# A nanobody against a DUF2087 protein, change by change

We start with a nanobody lying against a DUF2087 domain-containing protein from Spirochaetota. All the structures and binding effects here come from prediction, not from the bench.

The target: MTFMENVENLKTIVNSDGIIIRWPKKKEEKRAVLEYLITKFEKGCKYSELEVNLIIKKWHSFGDHSLLRRELYDAFLMDRSPDCSEYWVHETE

The starting nanobody: QVQLQESGGGLVQAGGSLRLSCAASGNTSSLGFMGWYRQAPGKEREFVAAITRRGMTVYADSVKGRFTISRDNAKNTVYLQMNSLKPEDTAVYYCASGGSKYWGQGTQVTVSS

This is the structural model for those sequences.
Amino acid sequence: MTFMENVENLKTIVNSDGIIIRWPKKKEEKRAVLEYLITKFEKGCKYSELEVNLIIKKWHSFGDHSLLRRELYDAFLMDRSPDCSEYWVHETE
Amino acid sequence: QVQLQESGGGLVQAGGSLRLSCAASGNTSSLGFMGWYRQAPGKEREFVAAITRRGMTVYADSVKGRFTISRDNAKNTVYLQMNSLKPEDTAVYYCASGGSKYWGQGTQVTVSS
Repeated sequence: MTFMENVENLKTIVNSDGIIIRWPKKKEEKRAVLEYLITKFEKGCKYSELEVNLIIKKWHSFGDHSLLRRELYDAFLMDRSPDCSEYWVHETE
Repeated sequence: QVQLQESGGGLVQAGGSLRLSCAASGNTSSLGFMGWYRQAPGKEREFVAAITRRGMTVYADSVKGRFTISRDNAKNTVYLQMNSLKPEDTAVYYCASGGSKYWGQGTQVTVSS
């Protein structure tokens, strides 16, 4: 999917206030949403699950922070401790 | 370890303002959020506001538009400006670090009618 197609598709998924308003069906669109969402987290920082949920709740409107948190982990954008007490932005390499 | 010290609490009339400060010291480099919780007598501790190192803010609905959180990274200090205070804002306010691992001792805010 080209950059222009991704921008156009994101306009129907992320509104003018930067809020994710729906969870898309297409794999490439899901990835784009997650890549956008992870930018709201700072590298080198630790978050509790509550704090991850607070950030996700700020940036989406369809009421499913648990889905988005799991998807960030499954996409290798966010890591977590085995007991899920800490989360952080995945560091490549 | 991280140590958190709140200041700025007190007694204020409804409609008034207070500014709380939370100074962090120790190994603060990995803190994702710094922020404020509050607990009124007989109630559960509730989230108030938080801010990331880069300045992204999150507020509880009950304080949006009245409270402003800010951060001075050079001083490792977070501020909570509380305007238009209501008796319902009466609580002990706690500073908390990212990960909710470190907590301050709390500062009392009392809003009289």

Numbering is sequential along each chain, without an antibody scheme. The binder's CDR1 and CDR2 hydrogen-bond to a target loop at K46 and E42. Binder F33, M56 and V58, with framework Y37 and F47, cover a helical face running from target L50 to W59, while the CDR3 backbone bonds to target E51.

Each candidate is built on the best design so far, our reference. The residues we change are the binder's; their partners are the target's.

## F33H and T52R

F33 rests against E51 and I55, and T52 hydrogen-bonds to E42. With histidine and arginine there, predicted affinity falls sharply. No reliable pose emerges, so we cannot separate the added polarity at 33 from the added length at 52.

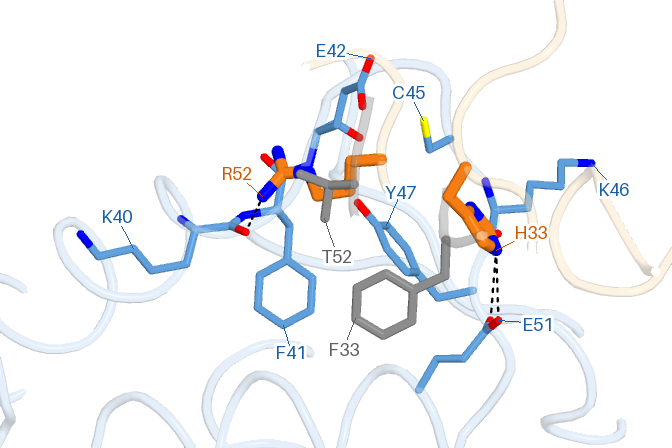
F33H and T52R near E42, Y47 and E51, with old side chains gray, new ones orange and target residues blue. The close-ups each come from a single predicted structure, whose polar contacts are dashed; a bond that most other predictions lack is treated as absent in the text.

## T52H and G55Y

Here rings replace T52, the partner of E42, and G55, which has no lasting contact. The predicted effect is strongly negative. The binder cannot be placed with confidence; perhaps this loop needs a small residue at one or both positions.

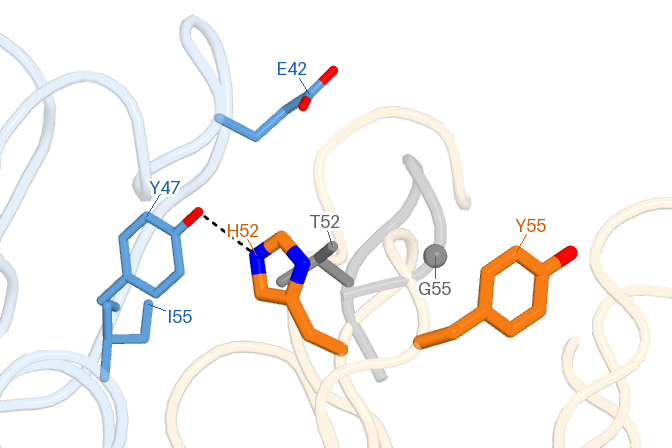
T52H and G55Y with target E42, Y47 and I55.

## F33Y and G99L

F33, against E51 and I55, gains a hydroxyl, and G99, whose backbone bonds to E51, becomes leucine. This is expected to reduce affinity greatly. The pose is uncertain, and either addition could crowd the area around E51.

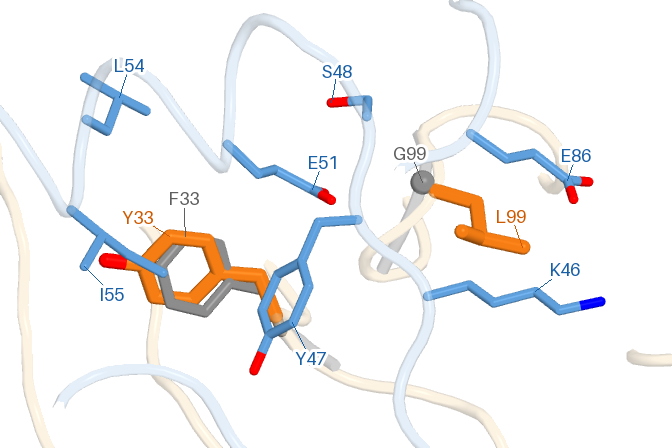
F33Y and G99L with target Y47, S48, E51 and I55.

## T52Y and G55H

Now tyrosine replaces the threonine bonded to E42, and histidine the free G55. Predicted affinity falls steeply, with no dependable pose. Bulk in CDR2 is again a plausible cause.

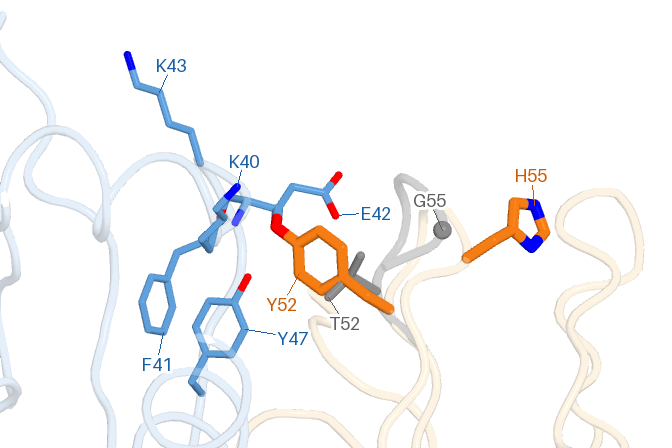
T52Y and G55H with target F41, E42 and Y47.

## L31F and Y59F

L31 only grazes C45, and Y59 makes no steady contact. With phenylalanine at both, predicted affinity rises, and this candidate becomes the reference. F31 brushes C45 and K46, F59 stays clear, and S100 loses its backbone bond to E51. These contacts do little to explain the gain.

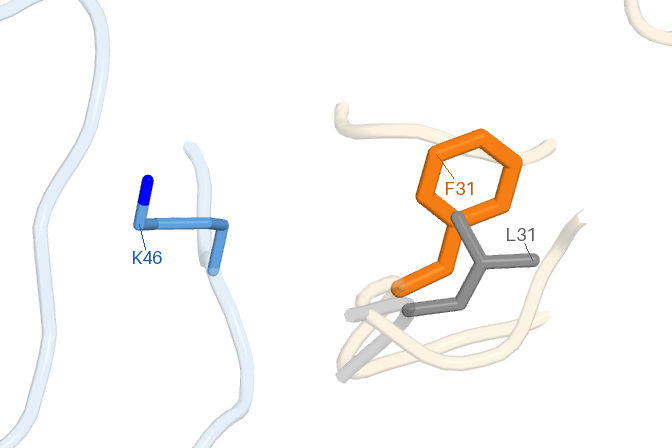
L31F beside target K46.

## S29N and G99P

S29 lightly touches C45, and G99 has its backbone bond to E51. Asparagine and proline leave predicted affinity about level, so the reference stays. N29 skims G44 and C45. Proline, lacking a backbone NH, gives up the bond but lies against K46, Y47, S48 and E86, which may compensate.

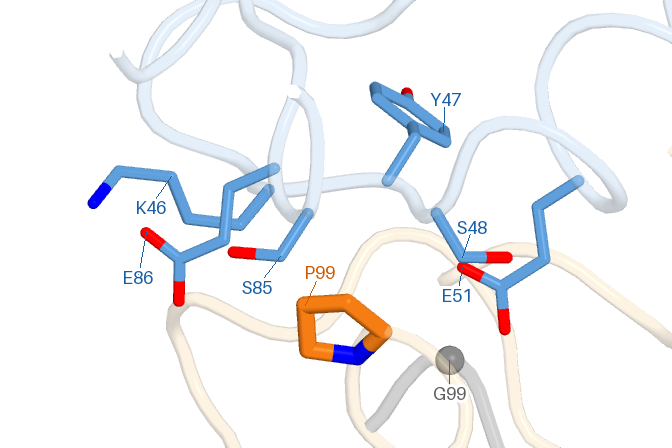
G99P with target K46, Y47, S48, E51 and E86.

## F31M and F33K

F31 brushes C45 and K46, while F33 now contacts Y47 as well as E51 and I55. The predicted effect of methionine and lysine is negative. The binder shifts pose, and M31 loses contact. K33 touches C45 and Y47, bonds to the K46 backbone and forms a salt bridge with E51, but leaves I55. The new polar contacts apparently cannot repay the lost hydrophobic fit.

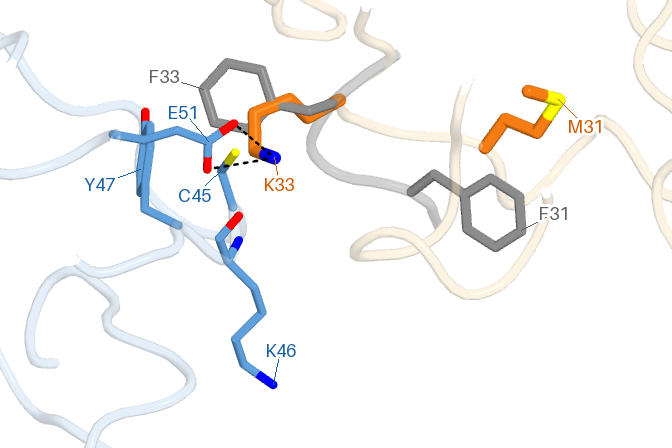
F31M and F33K with target C45, K46, Y47 and E51, the old binder overlaid on the new pose.

## T57Q and S100Q

T57 bonds to K58 through its backbone, and S100 has no steady partner. Glutamine at both is expected to enhance affinity, and we carry both forward. Q57 keeps the backbone bond. Q100 hydrogen-bonds to S48 and regains the backbone bond to E51, although binder S30 and G32 lose theirs to K46. The longer polar reach at 100 may help, but it is not tested alone.

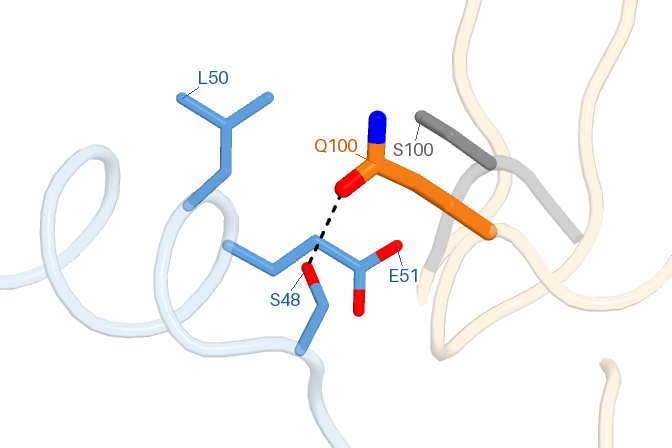
S100Q with target S48, L50 and E51.

## F33L and V58A

Two hydrophobic residues shrink: F33, against Y47, E51 and I55, and V58, against L54. Predicted affinity falls a long way, and no convincing pose remains. Together they may leave too little to cover the helix.

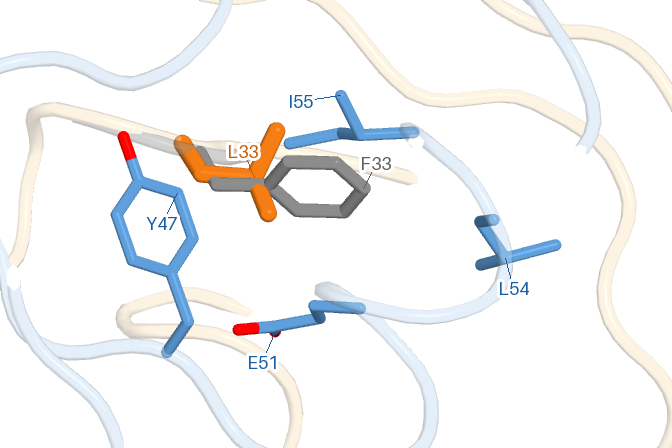
F33L with target Y47, E51, L54 and I55, the variant overlaid on the earlier pose.

## M56D and Q100H

M56 lies across I55, K58 and W59, and Q100 bonds to S48 and E51. Aspartate and histidine have a large negative predicted effect. D56 only just reaches K58 and W59, and H100 bonds to E51 alone. A short, charged group probably suits this largely nonpolar patch poorly, even beside a lysine, though the lost S48 bond may also matter.

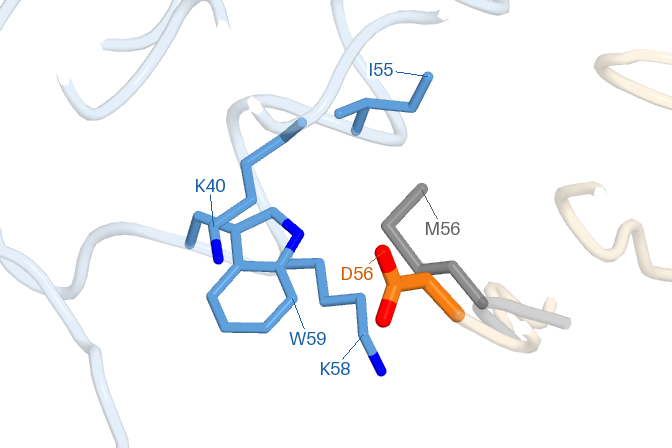
M56D with target I55, K58 and W59.

## R53K and R54K

Both arginines form salt bridges with E42; R54 also rests on it and bonds to it and to T39 through backbone atoms. With two lysines, the predicted effect is positive, giving us a new reference.

Both salt bridges disappear. K53 grazes E42 and C45, while K54 keeps its backbone bond and close contact with E42. Binder S30 and G32 regain their bonds to K46 and V58 reaches K58, though G99 and Q100 lose backbone bonds to E51. The slimmer lysines may let the binder settle better along the target loop.

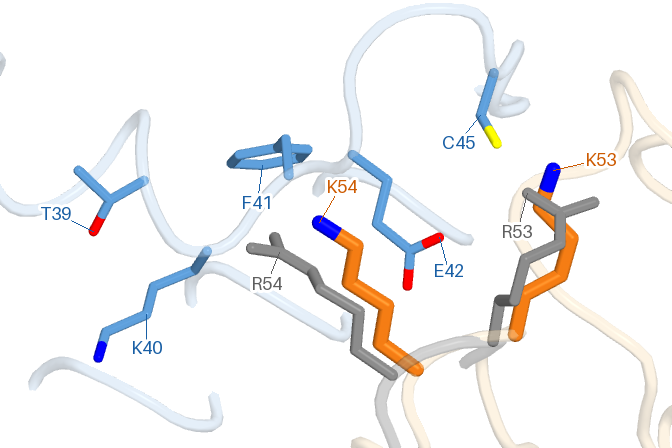
R53K and R54K with target T39, E42 and C45.

## F33Y and T52F

Tyrosine replaces F33, against Y47, E51 and I55, and phenylalanine replaces T52, bonded to E42. The pair is expected to reduce affinity severely. With no trustworthy pose, we can only suspect crowding.

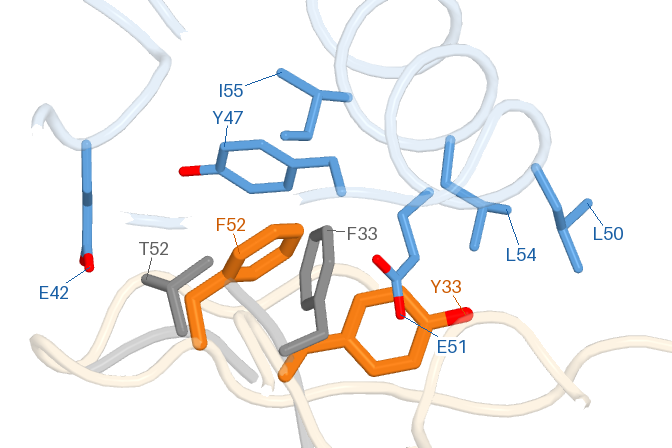
F33Y and T52F with target E42, Y47, E51 and I55.

## F33Y and G99N

We pair the same change at F33 with asparagine at G99, which now just skims S48 and E51. Predicted affinity falls heavily, and the pose is unresolved. Since position 99 tolerated proline earlier, suspicion leans toward the tyrosine.

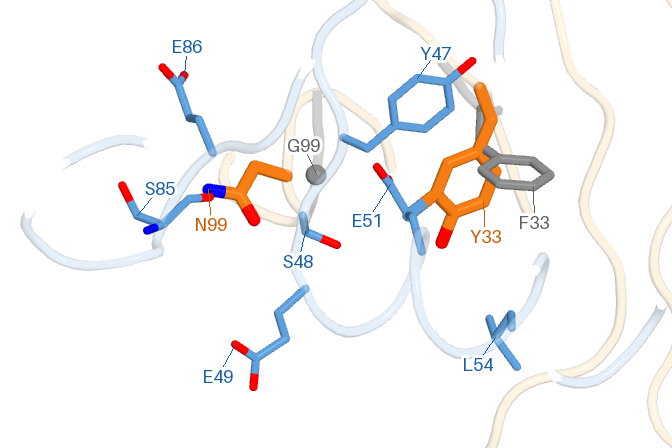
F33Y and G99N with target Y47, S48 and E51.

## F31L and T52F

F31, lightly touching C45 and K46, returns to leucine, and T52, bonded to E42, becomes phenylalanine. The predicted effect is strongly negative. L31 grazes only C45. F52 presses against E42, Y47 and I55 without the hydrogen bond. Binder G99 regains its E51 bond, but S30 and G32 release K46, and V58 leaves K58. The ring may wedge the surfaces apart.

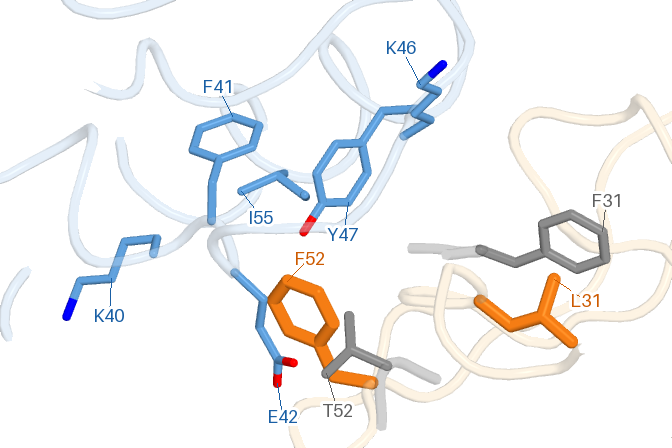
F31L and T52F with target E42, K46, Y47 and I55.

## S30T and F33L

S30 pairs backbone to backbone with K46, and F33 covers Y47, E51 and I55. With threonine and leucine, predicted affinity is essentially unchanged, and we keep the reference. T30 preserves the bond and L33 still meets E51 and I55, though the Y47 contact goes, as does that of binder V58 with K58. So leucine can serve here, which casts suspicion on V58A in the earlier pairing, albeit on a different reference.

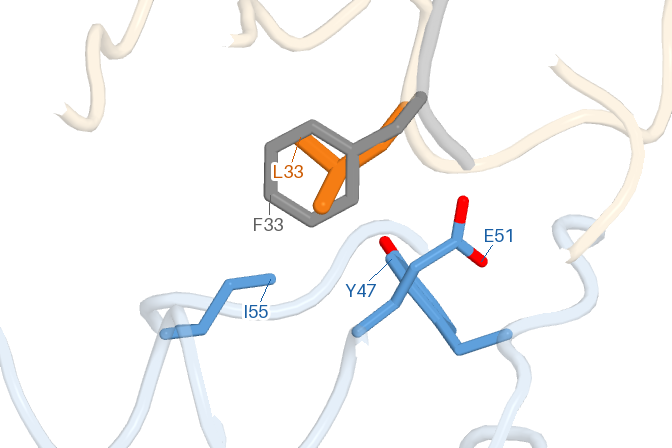
F33L with target Y47, E51 and I55.

## F33Y and V58I

Both residues grow a little: F33, against Y47, E51 and I55, and V58, against L54 and K58. Predicted affinity falls sharply. Y33 keeps the same partners, and I58 trades K58 for I55. Binder K53 and G99 gain backbone bonds, while G32 loses its bond to K46 and Q100 its bond to E51. A tight fit may be disturbed, but these exchanges hardly explain so large a drop.

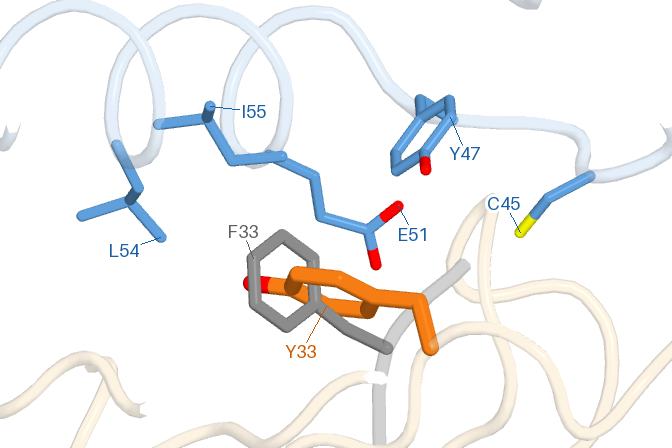
F33Y with target Y47, E51, L54 and I55.

## S30G and F33Y

Glycine replaces S30, backbone-bonded to K46, and F33 again takes a hydroxyl beside Y47, E51 and I55. This is expected to reduce affinity greatly, and no clear pose forms. Glycine may loosen CDR1, but tyrosine at 33 has fared badly with every partner, suggesting that its hydroxyl does not fit.

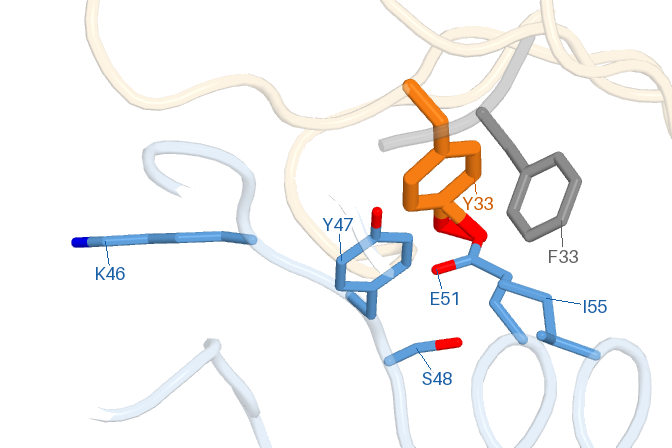
F33Y with target K46, Y47, E51 and I55.

## T52F and V58I

T52, bonded to E42, and V58, against L54 and K58, both grow. The predicted effect is large and negative. F52 meets E42, Y47 and I55, and I58 adds I55, but binder F33 loses Y47 and Q100 its bond to E51. The extra bulk seems to displace useful contacts.

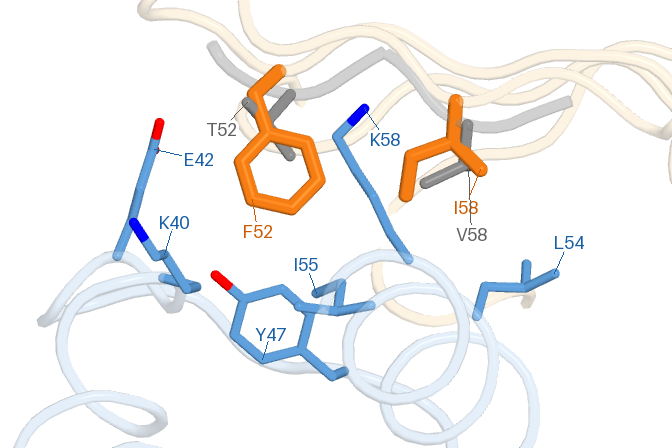
T52F and V58I with target E42, Y47, L54, I55 and K58.

## What the predictions favor

The best design carries L31F, R53K, R54K, T57Q, Y59F and S100Q. Its interface is confidently modelled, and its predicted affinity is far above that of the start.

The final sequence: QVQLQESGGGLVQAGGSLRLSCAASGNTSSFGFMGWYRQAPGKEREFVAAITKKGMQVFADSVKGRFTISRDNAKNTVYLQMNSLKPEDTAVYYCASGGQKYWGQGTQVTVSS

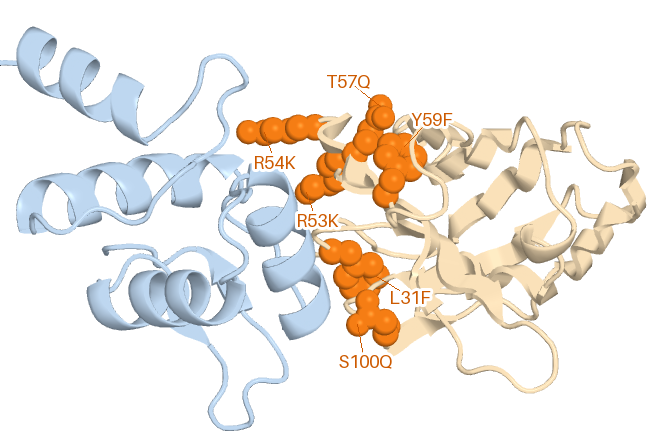
The final complex, with the target pale blue, the binder pale orange and changed side chains as orange spheres.

Along the target loop, the predictions favor backbone pairing of binder S30 and G32 with K46, and a small hydrogen-bonding threonine at 52 facing E42. Lysines at 53 and 54 are preferred to arginines, despite the lost salt bridges.

Over the helix, they favor hydrophobic side chains of the right size: phenylalanine or leucine at 33 against E51 and I55, methionine at 56 across I55, K58 and W59, and F47 and V58 against L54. At the edges, binder Q57 holds K58 through its backbone, and Q100 reaches S48 and E51.

They argue against bulk at 52, tyrosine or other polar residues at 33, aspartate at 56 and resizing V58. Because all changes come in pairs, these are inferences, firmest for the recurring tyrosine at 33 and large residues at 52.